Client: Which surface of the target, an Hpt domain-containing protein from Limnobacter, does my 68-residue minibinder cover?

Target sequence: MLYDPTEALTRIDNDLELLKMLIGVYLNERETYAHRLTKAYSAADWVELGNAAHNVKGASATIGLEMVREIAETLEKTCRTAPNVPSDKDIQSFQFLYEKLMDRLKQCESAMNQWLSGH

Starting binder: MARARRALDQFDDIIDFLAPALRRRAARSGLEPFARDVINAIREELRNGRGSFTEVIREAVEIVEELQ

A model of the two together, with the target as the first chain:
Amino acid sequence: MLYDPTEALTRIDNDLELLKMLIGVYLNERETYAHRLTKAYSAADWVELGNAAHNVKGASATIGLEMVREIAETLEKTCRTAPNVPSDKDIQSFQFLYEKLMDRLKQCESAMNQWLSGH
Amino acid sequence: MARARRALDQFDDIIDFLAPALRRRAARSGLEPFARDVINAIREELRNGRGSFTEVIREAVEIVEELQ
């Protein structure tokens, strides 16, 4: 999975060192993101799962981490458009997207470290 | 003159990203009032437009890094 923060850099005047600092903050917060998602999912709290996904979406967008941002956005929208009593199909979608997001959160460290090693 | 409102929206997103990290780290050290004051100062600086937005964000990140 490739990390390309070119667009994110343009938003901060191409300040490479600032982006590296922001990446560091993200990596240190990654366990907190994952914990909030897991807690919401395990409790079947789909509203909170959507809120946790929204937070991950915003944080990922800040550093241009599209591989995480896109799944977080999809999970957020899926949770927020579902009825108050979700169907079995809705719950299957929550599970699939939650698992995919958690997997992307695990993968993103190596992708970002690879980019850091070349800049 | 309005600073470009799109630029301000972009930096609001960065503040929304940094503030929870700052609050969480400050709480571990018993410095929650300090974190609140820093976040408020950053918002005020961005609102007033007296400095470079990236310089303000750099200072905020440096403070987050100091709390490690």

Consultant: Its first and third helices cover a mostly helical surface. Target Leu18, Met21, Leu22, Val25, Tyr26 and Ala59 form a hydrophobic patch, flanked by Glu29 and by a loop carrying Ile12, Asp13 and Asp15. Every structure and outcome here is computed, and none is measured in an assay. Each design is compared with the reference, the best so far, initially your starting binder.

Client: What do the binder mutations Ala21Asn, Ile57Phe and Val61Trp do? The old residues touch target Glu29, Leu18, and Met21 and Leu22, respectively.

Consultant: Predicted affinity is far lower, and no reliable pose emerges. Two aromatic rings may overcrowd the face of helix 3.

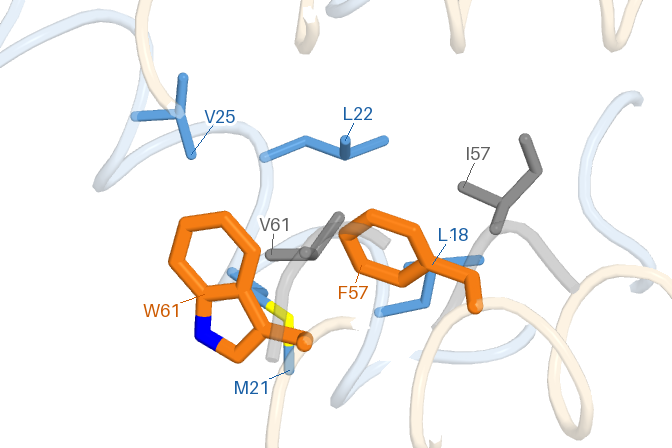
Val61Trp and Ile57Phe near target Leu18, Met21, Leu22 and Val25, with old side chains gray, new ones orange and target residues blue. Here and below, any dashes link polar atoms that lie close in one sampled model; a bond that most other predictions lack is treated as absent in the text.

Client: And Asp13Glu, Phe17Tyr and Ile57Leu? Asp13 grazes target Thr62, Ile57 meets target Leu18, and Phe17 nestles among target Leu22, Val25, Tyr26, Ala59 and Thr62.

Consultant: This design has lower predicted affinity. Those contacts persist, and Tyr17 adds hydrogen bonds to the target backbone at Leu22 and Tyr26. They may not repay the cost of burying a hydroxyl.

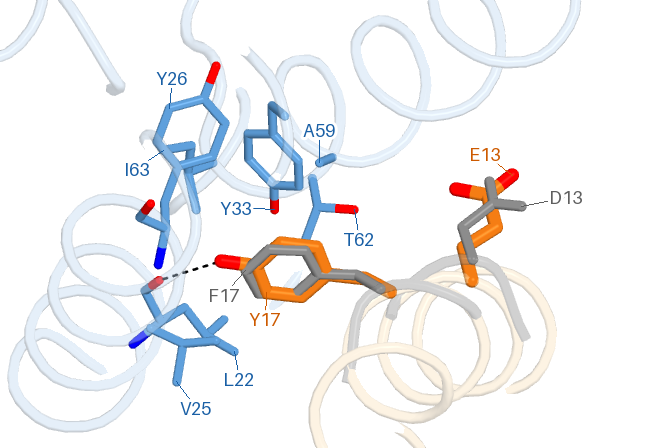
Phe17Tyr and Asp13Glu, with target Leu22, Val25, Tyr26, Ala59 and Thr62.

Client: What about Phe17Ala in that pocket, with Ile57Pro over target Leu18?

Consultant: Predicted affinity is much lower, with no dependable pose. Alanine probably leaves the pocket empty, and proline tends to disrupt helices.

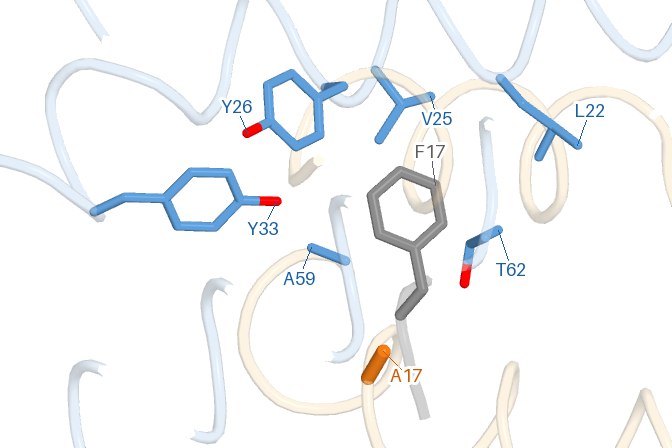
Phe17Ala laid onto the reference pose, near target Leu22, Val25 and Tyr26.

Client: Suppose Phe17Val comes with Arg25Gln and Thr54Gly? Arg25 forms a salt bridge with target Glu29, and Thr54 rests on the target's loop at Ile12 and Asp13.

Consultant: The result is far lower predicted affinity and an uncertain placement. Valine is hydrophobic but short, glutamine uncharged and glycine without a side chain, so three contacts could suffer together.

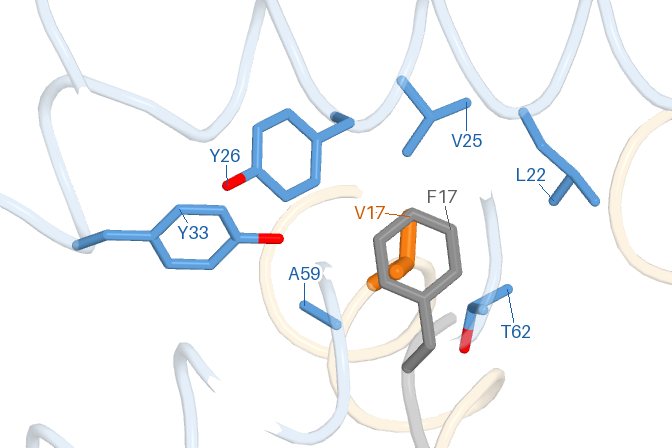
Phe17Val beside target Leu22, Val25, Tyr26 and Ala59.

Client: How do Phe17Asn and Arg58Gln fare, replacing the pocket's ring and a salt bridge to target Asp15?

Consultant: Predicted affinity is sharply lower, and the pose is unresolved. A small amide likely suits the greasy pocket poorly, while glutamine cannot pair charges with aspartate.

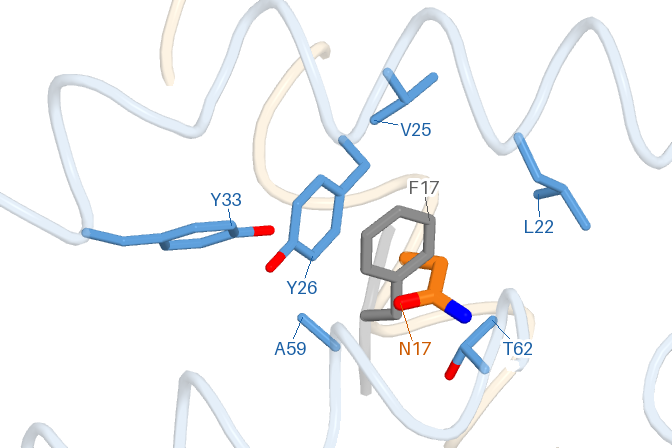
Phe17Asn laid onto the reference pose, near target Leu22, Tyr26 and Thr62.

Client: Take Arg58Asn and Val61Gly, which alter that bridge and the contact with target Met21 and Leu22.

Consultant: They give much lower predicted affinity, without a trustworthy pose. Helix 3 gives up a charge and a hydrophobic side chain, and glycine may also loosen it.

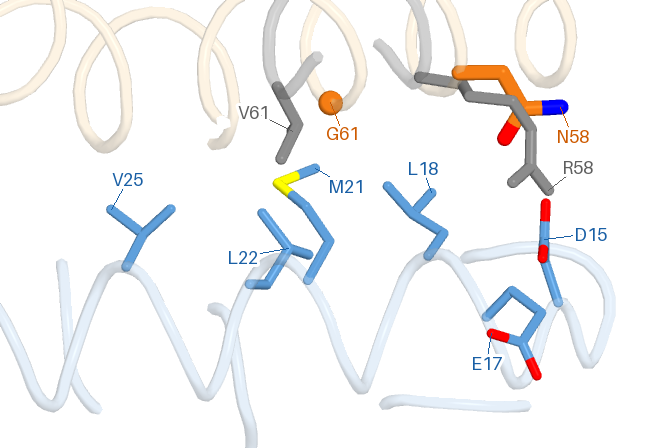
Val61Gly and Arg58Asn facing target Asp15, Leu18, Met21 and Leu22.

Client: What if Phe17Asn joins Arg25Tyr and Glu65Val? Besides the pocket and the bridge to target Glu29, that changes a glancing contact with target Met21 and Val25.

Consultant: Predicted affinity comes out far lower, with no convincing placement. Losing the pocket's ring is a plausible cause, though the lost charge could contribute.

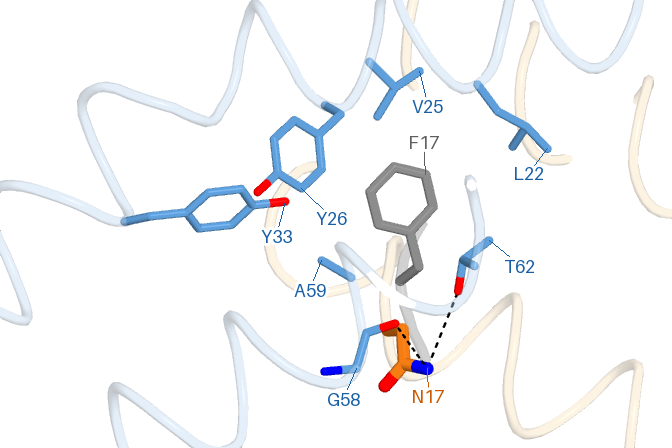
Phe17Asn among target Leu22, Val25, Tyr26 and Thr62.

Client: And Phe11Leu, Val61Ile and Val64Ala? Phe11 brushes target Arg11 and Ile12, Val61 sits against target Met21 and Leu22, and Val64 skims target Val25.

Consultant: Conservative as they look, predicted affinity is much lower, and no firm pose appears. Position 61 may have little spare room, or the smaller residues may weaken the binder's own core.

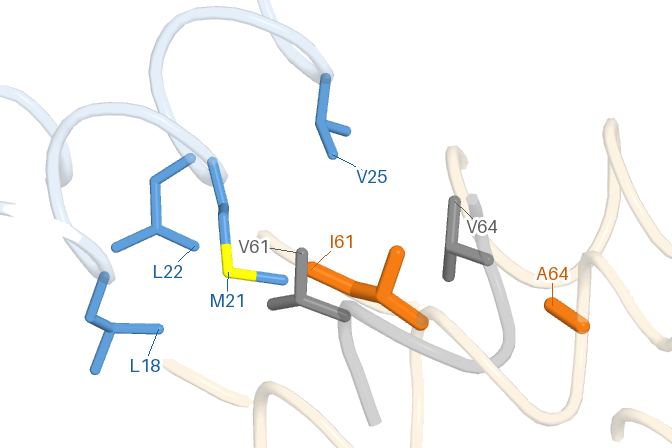
Val61Ile and Val64Ala laid onto the reference pose, near target Met21, Leu22 and Val25.

Client: What happens with Arg24Val and Arg58His? Arg24 pairs with target Glu29 and hydrogen-bonds to target Thr32, while Arg58 pairs with target Asp15.

Consultant: Far lower affinity is predicted, and the binder's position is unclear. Valine and a mostly neutral histidine probably forfeit salt bridges at both ends of the patch.

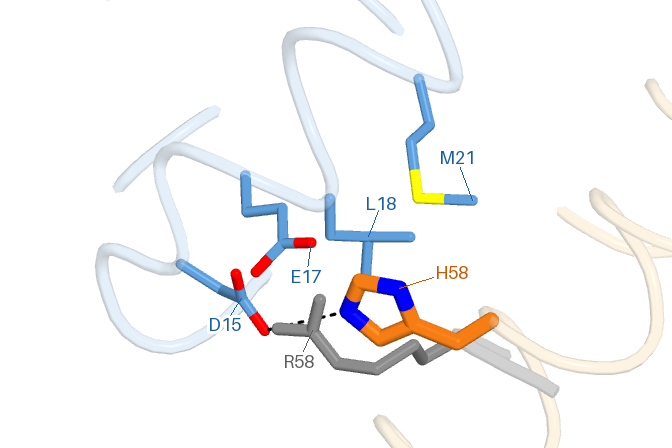
Arg58His near target Asp15, Glu17, Leu18 and Met21.

Client: Consider Leu18His, Val61Leu and Gln68Thr. Binder Leu18 touches target Val25, Val61 covers target Met21 and Leu22, and Gln68 just reaches target Asn28.

Consultant: Predicted affinity ends up much lower, with no credible pose. Histidine brings polarity to a hydrophobic contact, and leucine's different shape may not fit valine's space.

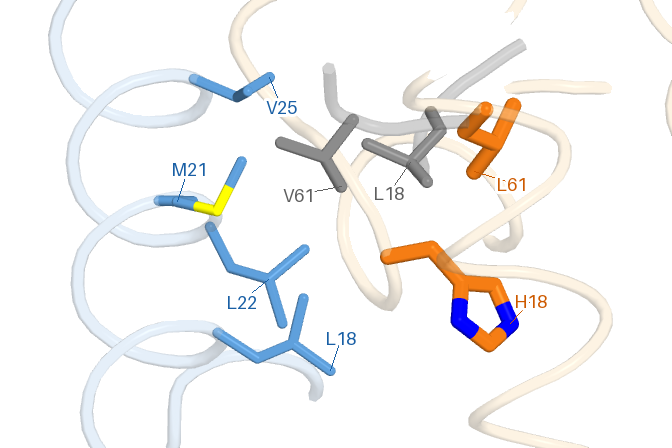
Val61Leu and Leu18His laid onto the reference pose, near target Met21, Leu22 and Val25.

Client: How about Phe11Leu, Asp13Glu and Gln68Phe? The originals only graze the target, at Arg11 and Ile12, Thr62, and Asn28, respectively.

Consultant: For this design, predicted affinity is far lower. Glu13 still skims target Thr62, while Leu11 and Phe68 make no lasting contact. Such faint changes do not explain so large a drop.

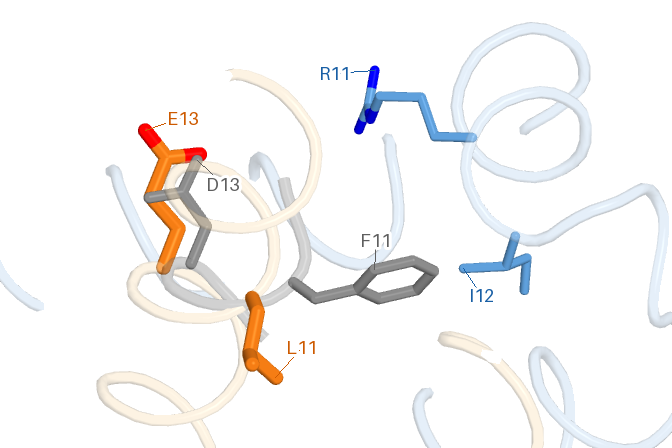
Asp13Glu and Phe11Leu, with target Arg11 and Ile12.

Client: What of Gln10Leu and Arg24Gln? Gln10 lies against target Arg11, and Arg24 holds target Glu29 and Thr32.

Consultant: Predicted affinity is lower. Leu10 keeps its contact and Gln24 still hydrogen-bonds to target Thr32, but the salt bridge is gone. That loss may outweigh new contacts from helix 1 to target Asn55 and Thr62.

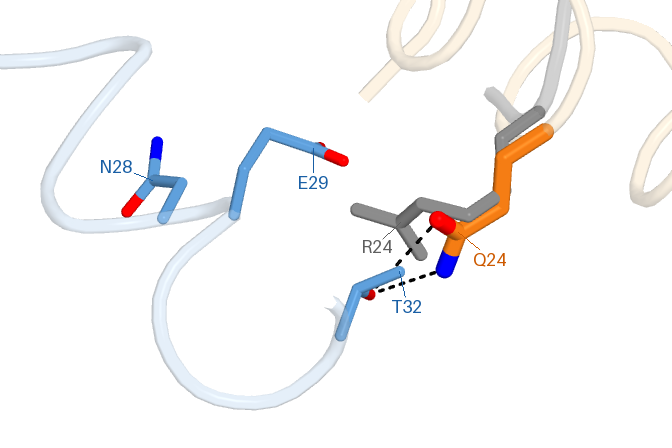
Arg24Gln beside target Asn28, Glu29 and Thr32.

Client: And Phe17Ile in the pocket, with Ala21Glu beside target Glu29 and Glu62Ser beside target Met21?

Consultant: They leave predicted affinity much lower and the pose undetermined. Isoleucine lacks the ring's reach, and the new glutamate may repel target Glu29.

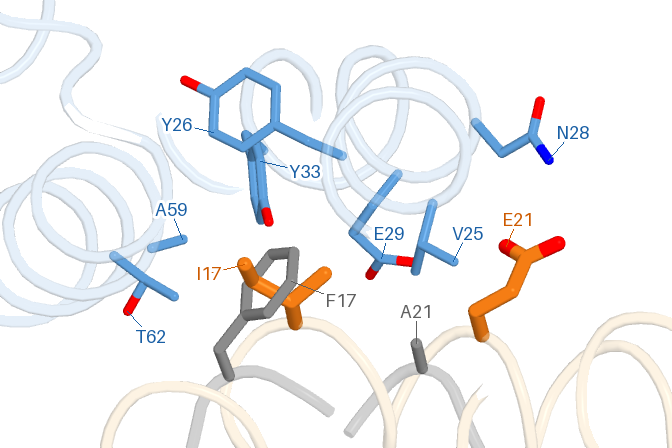
Phe17Ile and Ala21Glu near target Val25, Tyr26 and Glu29.

Client: Suppose Phe17Tyr is paired with Leu18Met, changing the pocket residue and its neighbour on target Val25?

Consultant: Here predicted affinity is far lower, without a settled pose. Both designs with Tyr17 fall behind, consistent with an unwelcome hydroxyl, but their differing severity suggests the accompanying mutations matter too.

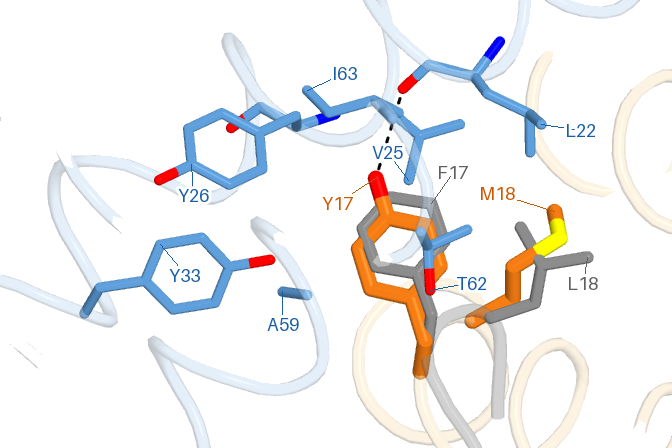
Phe17Tyr and Leu18Met, with target Leu22, Val25, Tyr26 and Thr62.

Client: What do Asp13Gln and Ile57Thr do? Asp13 hardly touches target Thr62, and Ile57 leans on target Leu18.

Consultant: Predicted affinity is far higher, and both mutations enter the new reference. Gln13 lies against target Gly58 and Ala61, and Thr57 meets target Leu18 and Leu22. Binder Phe53 now reaches target Ile12, Thr54 hydrogen-bonds to target Asp13, and Arg58 adds contact with target Leu18.

A neutral glutamine may lie more comfortably on that small-residue surface than an acid, and the smaller threonine may let helix 3 settle closer. Neither is tested alone, so the credit cannot be divided.

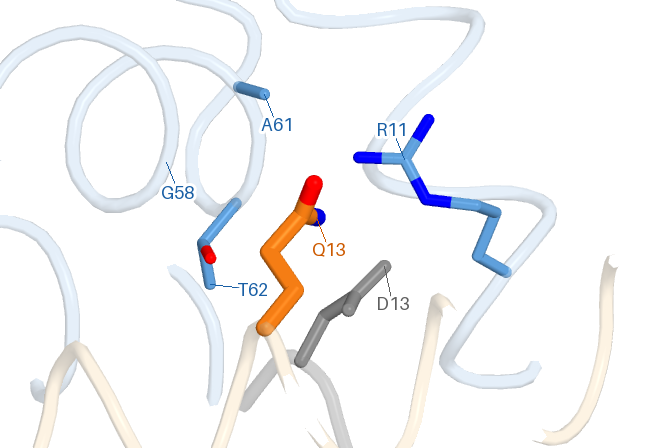
Asp13Gln near target Arg11, Gly58, Ala61 and Thr62.

Client: From there, what about Asp16Tyr and Glu62Asn? In this reference, the old residues brush target Asn55 and Met21, respectively.

Consultant: Much lower predicted affinity follows, so the reference stands. Tyr16 skims target His54 and Asn55, and Asn62 still grazes target Met21, but Gln13 loses target Gly58 and Ala61. The bulky ring may nudge helix 1 away.

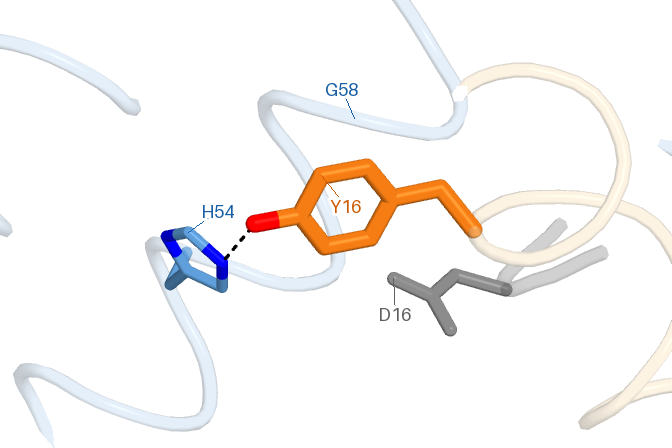
Asp16Tyr beside target His54 and Gly58.

Client: And Ala7Lys, Ser29Lys and Arg50Pro? The first two are in helix 1, the third is in a loop, and none steadily touches the target.

Consultant: Predicted affinity is higher, and all three carry forward. The new residues make no steady contact either, so the interface does not explain the gain. Proline might stiffen the loop, but that is conjecture.

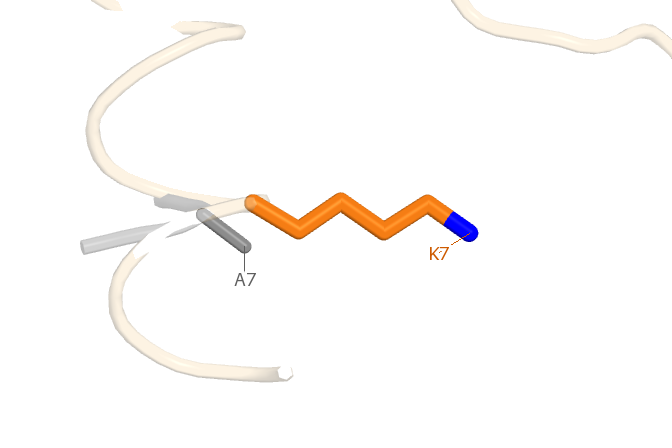
Ala7Lys, with no target residue close enough to be drawn.

Client: Which design is best overall?

Consultant: The one combining Ala7Lys, Asp13Gln, Ser29Lys, Arg50Pro and Ile57Thr. Its modelled interface is confident, and its predicted affinity is far higher than the starting binder's.

Final binder: MARARRKLDQFDQIIDFLAPALRRRAARKGLEPFARDVINAIREELRNGPGSFTEVTREAVEIVEELQ

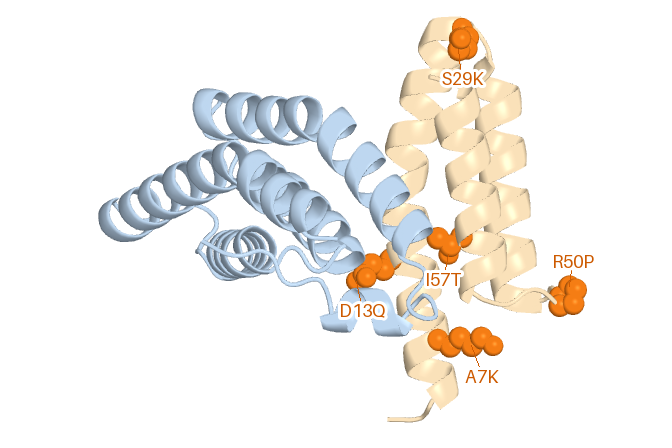
The final complex, with the target pale blue, the binder pale orange and side chains that differ from the start as orange spheres.

Client: What does this target want from a binder?

Consultant: Every design changes several residues, so lessons about single positions are inferences. The predictions favor phenylalanine at binder position 17, filling the pocket of target Leu22, Val25, Tyr26, Ala59 and Thr62. They favor compact side chains on helix 3, with Thr57 and Val61 over target Leu18, Met21 and Leu22.

Around that centre, they favor Arg24 and Arg58 paired with target Glu29 and Asp15, a small Ala21 beside target Glu29, Phe53 and Thr54 against the target's loop, and neutral Gln13 on target Gly58 and Ala61. They argue against smaller or more polar residues at binder position 17, enlarging or removing the side chain at 61, aromatic bulk at 16 or 57, and giving up either salt bridge.